User: The target is a Nocardioides protein containing an HNH endonuclease signature motif, with this sequence: MYAHLRSDSDVVETAGSTITTEQLAAWCRAPGTKVTVKPVVDLPGGDPAAAQALAERVAAWLDTDAHVRPVIDLSADLASSGYQPSPTLAAQVDLRDRRCVFPYCNRRRTDRDHIRPYDPGGETRSSNLARLCRAHHRAKTHSTWRYVQLRPGVYQWHSPAGATYTVDRSQEP
The starting design is a 66-residue minibinder: RREGTRYRFALDVERNDRGRLSLTLYIYLVDEDDNRLAVTVLEREYADDADGFRAAAEILERLARQ

A model of the two together, with the target as the first chain:
């Protein structure tokens, strides 16, 4: 088998602190490589403000130059009155979906698509926005592909041939 | 405080458009079914790769001790 995949994500899941600087350097040697490490941590949560506070503590481990972004509620159905989403709604969609929500697509550079078209009448809101790469955005526009959001980050697609696909981005790194 | 919620973490290590090592830590608040309720993002870039890899390893080590 022969594949021409540009790796834009290698995911490492670890239950401990065994990842060394040498391992990270080895994984990140090639240009264009992105490594995602998901430590397995049993840490009880709190309200969203507690997530912000935790991020500030982690920033203090590094130094004062780290930038902590405001917490985003991923469960809220936010809305904007115009075609352009507010900065908060835009961030929510981008962080919720993480990559193109078309079946089997791995593209991380995306547009934000109105699931029901804005003209005529699709709302600019969390439940009607999703991330599609340019190619699949155009394919949706020029074909009978359609999709719905089942819940935040989870989509059901229907192909022109009548096939159904479920795409779950809710667990993406 | 939401009952049954937990934190989940993902640390991205990659080179940005300026060729510098960039760390992005995602901190998710999840419910008992692992549905993501909220996220915050910590970002830092490093001019010196050694500093960036050391920081990444330190974050992971300290998170594992939580």
């Amino acid at each position: 088998m022969y594949a021409h995949l540009r790796s834009d994500s290698d995911v490492v899941e670890t239950a401990g602190s065994t990842i060394t600087t040498e391992q990270l350097a080895a994984w990140c040697r090639a240009p264009g490589t992105k490594v995602t490490v998901k430590p397995v941590v049993d840490l009880p949560g709190g309200d969203p403000a507690a997530a912000q506070a935790l991020a500030e503590r982690v920033a203090a481990w590094l130094d004062t130059d780290a930038h902590v972004r405001p917490v985003i509620d991923l469960s809220a159905d936010l809305a904007s009155s115009g075609y352009q989403p507010s900065p908060t709604l835009a961030a929510q969609v981008d962080l919720r979906d993480r990559r193109c929500v078309f079946p089997y697509c791995n593209r991380r550079r995306t547009d934000r698509d109105h699931i029901r078209p804005y003209d005529p009448g699709g709302e600019t809101r969390s439940s009607n926005l999703a991330r599609l790469c340019r190619a699949h955005h155009r394919a949706k526009t020029h074909s009978t592909w359609r999709y719905v959001q089942l819940r935040p980050g989870v989509y059901q697609w229907h192909s022109p041939a009548g096939a159904t696909y479920t795409v779950d981005r809710s667990q993406e790194p | 405080r939401r009952e049954g919620t937990r934190y989940r973490f993902a640390l991205d290590v990659e080179r940005n458009d300026r060729g510098r090592l960039s760390l992005t830590l995602y901190i998710y608040l999840v419910d008992e079914d692992d549905n993501r309720l909220a996220v915050t993002v910590l970002e830092r870039e490093y001019a010196d790769d050694a500093d960036g890899f050391r920081a990444a390893a330190e974050i992971l080590e300290r998170l594992a001790r939580q």
How does it sit?

Model: The binder has three strands and a helix. Its first strand pairs backbones with target V35, V37 and L43, and its third with target H67, R69 and I72. Its helix lies against target residues including L24, V58 and W61. All structures and outcomes here are predictions, with no measured affinities behind them. Each trial alters the running best and is compared with it.

User: What do L29A, D34N and A55F do?

Model: They bring a predicted loss. In the second strand, A29 keeps target P48 but no longer reaches G45 and G46. Binder loop residue N34 loses the backbone hydrogen bond to target Q171, while F55 in the helix gains target L62. No substitution can be singled out.

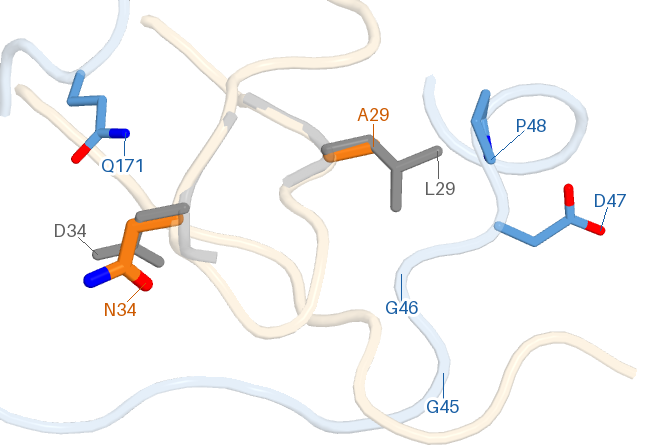
L29A and D34N near target G45, P48 and Q171, with old side chains gray, new ones orange and target residues blue. Only one of the repeated predictions is pictured each time, with dashes for its possible hydrogen bonds; a bond that most other predictions lack is treated as absent in the text.

User: And V39S?

Model: Computed binding drops sharply. This third-strand position keeps its backbone pairing with target I72 and still touches L74 and L95. A polar hydroxyl probably suits those leucines less well than valine's methyl groups.

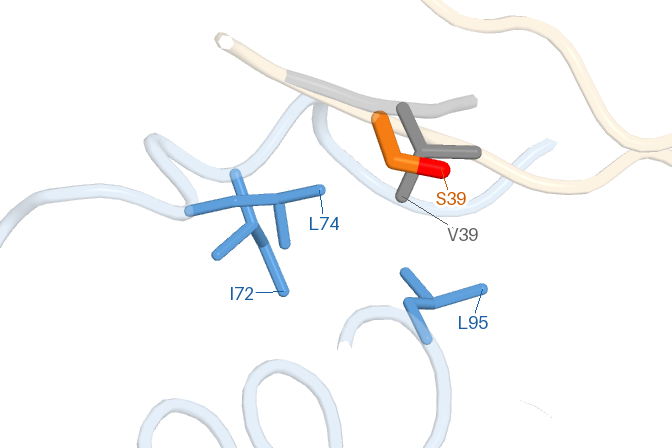
V39S beside target I72, L74 and L95.

User: What about T5K, R6S and L25Y?

Model: The modelled interface deteriorates. Binder K5 keeps its backbone bond to target G45, but S6 cannot form arginine's salt bridge with target D42. Binder Y25 trades target V58 for L62. The lost charge pair may contribute.

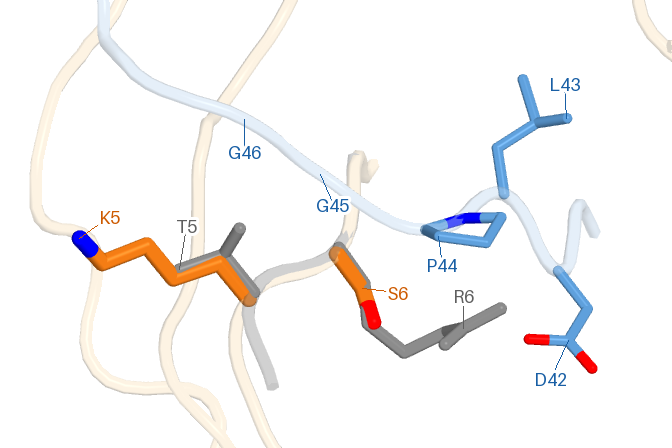
T5K and R6S near target D42 and G45.

User: How do L11F, E43P and L60I fare?

Model: The predicted loss is large. Binder F11 adds packing on target V37 and P39, while I60 in the helix loses target I19 and V37. Binder P43 stops pairing with target H67. Proline lacks a backbone NH, making it a plausible, though untested, cause.

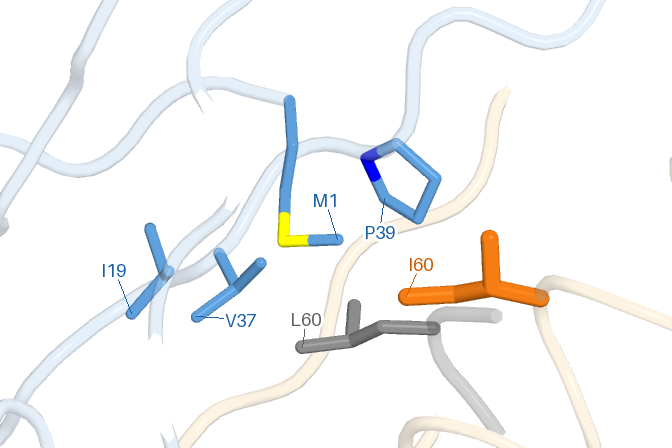
L60I with target I19, V37 and P39.

User: What happens with V39A, R44I and R62A?

Model: Computed binding goes down. Binder A39 and A62 keep their contacts with smaller side chains, and I44, in the third strand, gives up the salt bridge to target D63. Their separate effects are unknown.

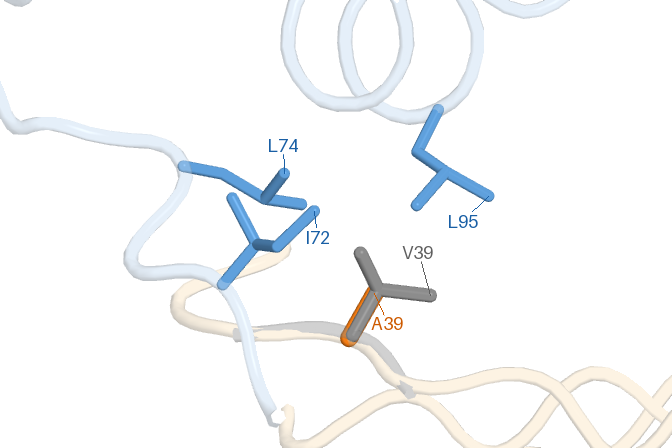
V39A beside target I72, L74 and L95.

User: And T40V?

Model: The modelled interface improves, and this becomes the running best. Threonine in the third strand touches target A51 and V71 and hydrogen-bonds to R69's backbone. Valine gives up that bond but adds target Q52 and A55. A methyl in place of the hydroxyl seems to suit this largely nonpolar patch.

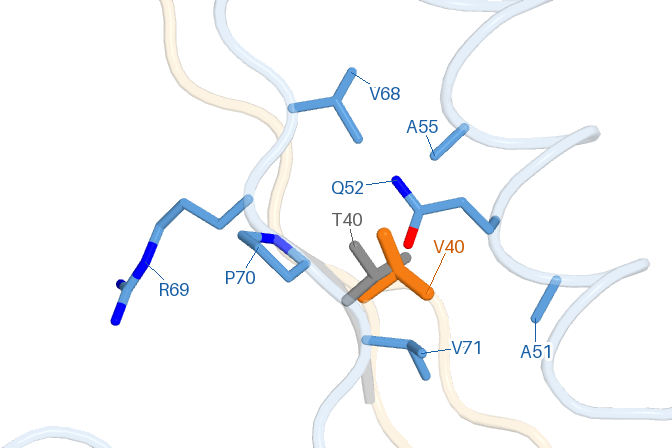
T40V among target A51, Q52, A55 and V71.

User: With V40 in place, what about D12N, R36Y and I59T?

Model: They cause a large predicted loss, and the binder docks differently. Neutral N12 loses salt bridges to target K34 and R98. Binder Y36 leaves target S170 to E172 for V40, D42, L95 and R98, and binder T59 loses target V58 and L62. Any of these could unsettle the pose.

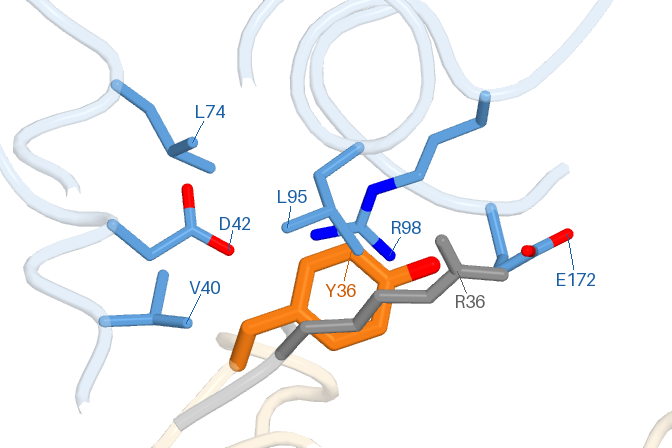
R36Y near target V40, D42, L95 and R98, with the old binder overlaid on the new pose.

User: What does Y7L do?

Model: Computed binding falls steeply, and the pose shifts. The first-strand tyrosine pairs with target L43 and covers P44, G45, A51 and L54, whereas leucine ends up against target W61. In this design, the ring apparently helps seat the strand.

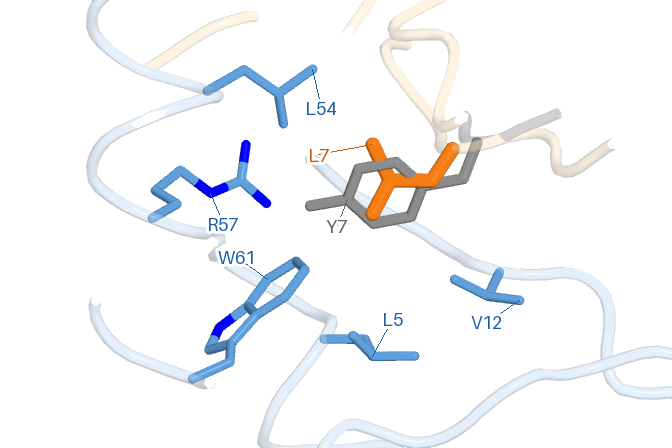
Y7L near target L54 and W61, with the old binder overlaid on the new pose.

User: And L29Y?

Model: The modelled interface deteriorates badly. Leucine lies along the target's G45 to P48 stretch, but tyrosine only grazes target L54 in a shifted pose. The ring may be too bulky for that spot.

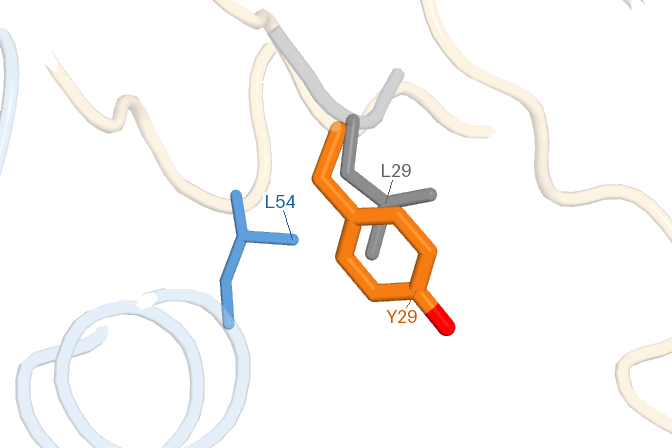
L29Y near target L54, with the old binder overlaid on the new pose.

User: How about R36F, V39P and L63Q?

Model: The predicted loss is large, and no reliable pose emerges, so new contacts cannot be read. Chemically, phenylalanine lacks arginine's donors for target S170 to E172, proline could disrupt pairing with target I72, and glutamine is a more polar partner for target W61.

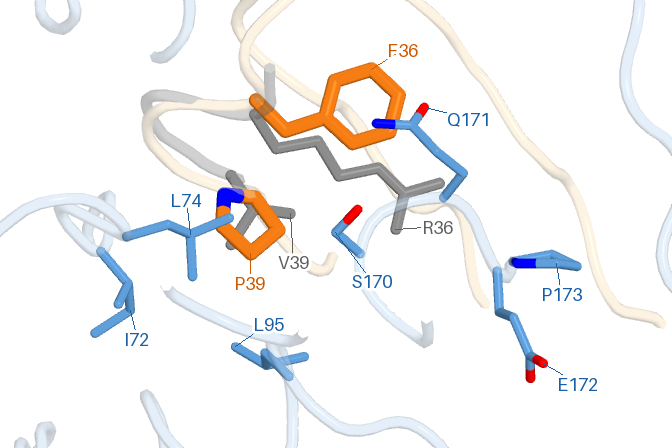
R36F and V39P overlaid on the earlier pose, near target I72, L74 and Q171.

User: What does T5E do?

Model: Computed binding goes down a long way. This loop threonine hydrogen-bonds to the backbones of target G45 and G46, while glutamate merely brushes target R57 in a different pose. The contacts do not explain the move.

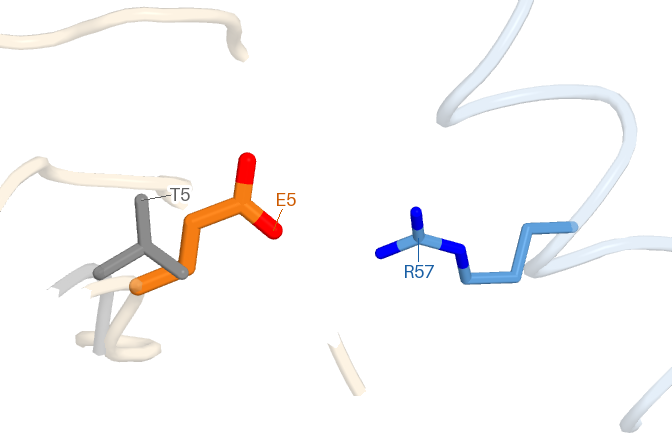
T5E near target R57, with the old binder overlaid on the new pose.

User: And L42K?

Model: It gives a large predicted loss. The third-strand leucine nestles among target V58, A59, A66 and V68. With lysine, the binder relocates and this residue meets target W27, C28 and V35. The original nonpolar pocket probably cannot accommodate a charge.

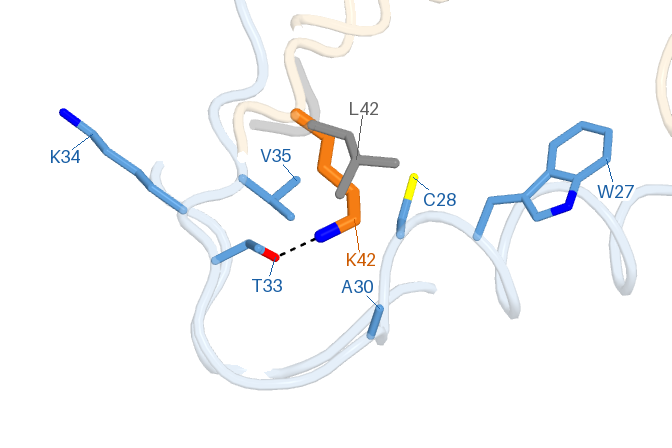
L42K near target W27, C28 and V35, with the old binder overlaid on the new pose.

User: What about Y26W, V41W and Q66W?

Model: The modelled interface deteriorates. Binder W41 adds target I72, and W66 adds target L54, R57 and W61. However, binder W26 loses target R98, as do binder D12 and Y28. The extra packing may not repay those lost polar bonds.

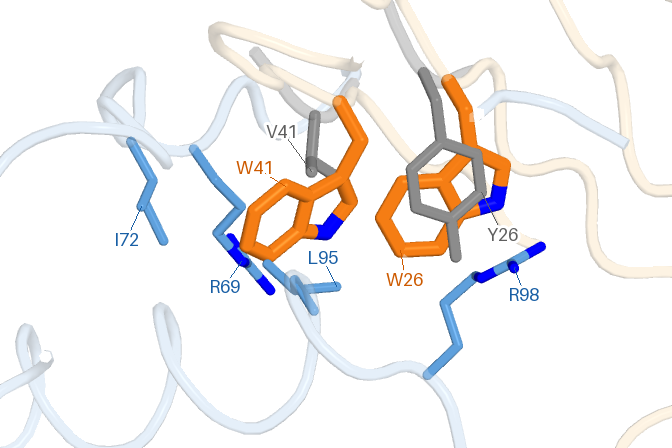
V41W and Y26W with target R69, I72, L95 and R98.

User: How do Y7L, F9Y and R44D fare?

Model: They give a predicted gain, and all three carry into the running best. Binder L7 now keeps the pairing with target L43 and touches G45, A50 and A51. Binder Y9 holds target P39 and L43 but releases V41 and L54. Binder D44 trades salt bridges with target D63 and D65 for a hydrogen bond to T64. Since Y7L alone is a large predicted loss, its effect seems to depend on its companions.

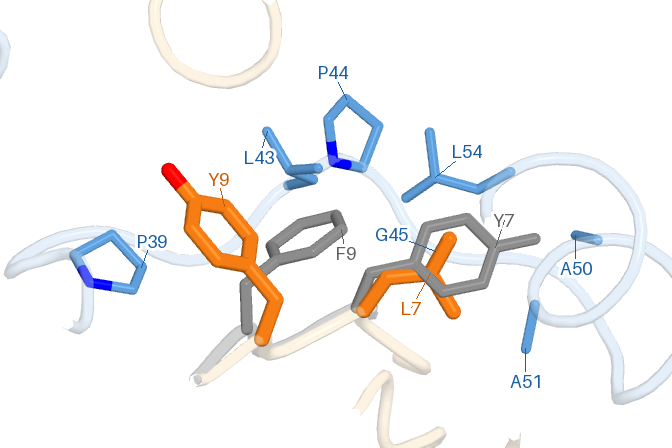
Y7L and F9Y near target P39, L43, A50 and A51.

User: What happens with D44R?

Model: Computed binding is essentially unchanged, so D44 stays. Arginine regains the salt bridges to target D63 and D65, to no evident benefit. This variant differs from the Y7L trial only by F9Y, which suggests that binder Y9 is what makes L7 workable.

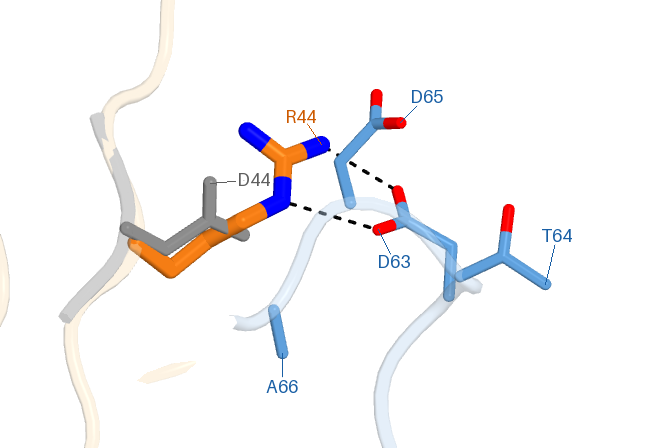
D44R beside target D63, T64, D65 and A66.

User: And E14D?

Model: The modelled interface holds about level, and E14 stays. Both acids rest against target K34 from the first strand, so length seems to matter little here.

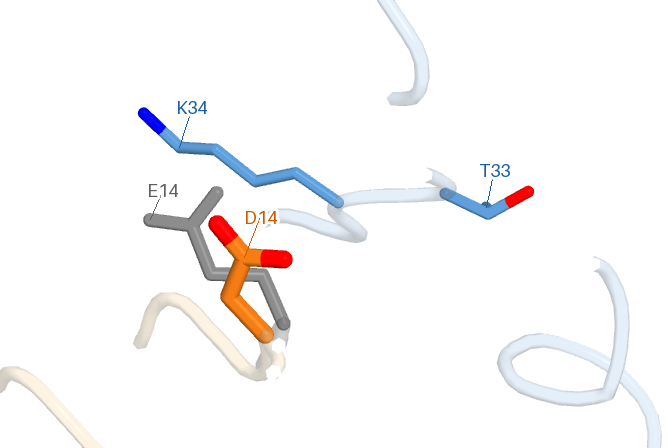
E14D beside target T33 and K34.

User: What does L7Y do?

Model: The predicted loss is large, so L7 stays. Tyrosine touches target L43, G46 and A51 and hydrogen-bonds to A51's backbone, but the pairing with L43 disappears. Binder positions 7 and 9 appear coupled, perhaps because two neighbouring tyrosines crowd each other.

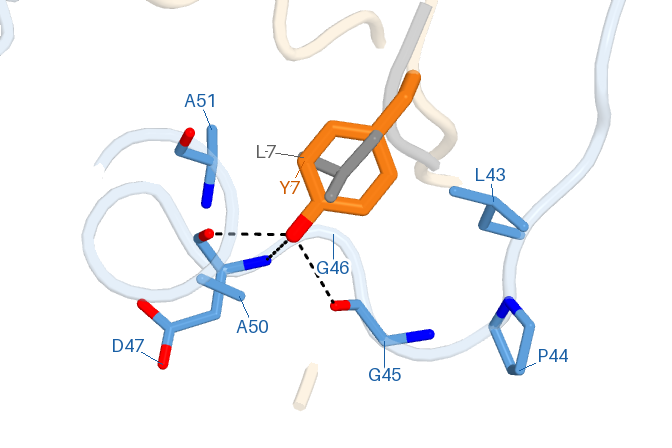
L7Y with target L43, G46, A50 and A51.

User: Which design is best overall, and what does this target want?

Model: The best carries Y7L, F9Y, T40V and R44D, with a confidently modelled interface and a large predicted gain over the start: RREGTRLRYALDVERNDRGRLSLTLYIYLVDEDDNRLAVVVLEDEYADDADGFRAAAEILERLARQ

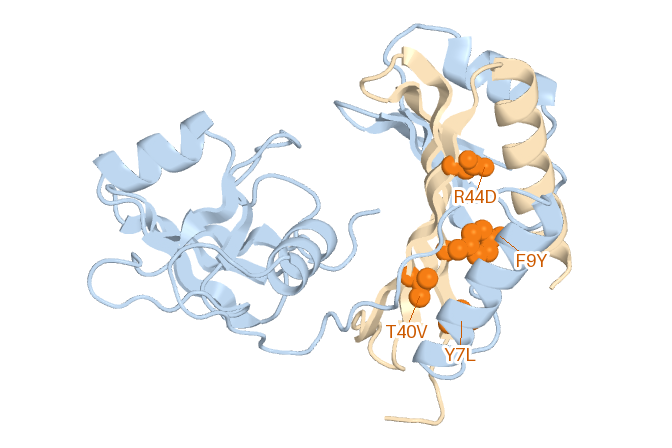
The final complex, with the target pale blue, the binder pale orange and side chains changed from the start as orange spheres.

The predictions favor backbone pairing along both edge strands, through binder positions 7, 11, 13, 39, 41 and 43. They favor nonpolar side chains beside it: binder V39 against target L74 and L95, V40 against target A51 and V71, and L42 in the pocket by target V58. Binder L29 suits the stretch around target P48. Binder positions 7 and 9 are best chosen together, with L7 and Y9 the preferred pair.

With less certainty, since they change only in groups, the predictions also favor binder R6 facing target D42, D12 and Y26 facing target R98, and R36 facing the backbone around target Q171. Binder position 14 accepts either acid, and 44 either aspartate or arginine. They disfavor serine at binder position 39, lysine at 42, glutamate at 5, tyrosine at 29 and, probably, proline in the paired strands.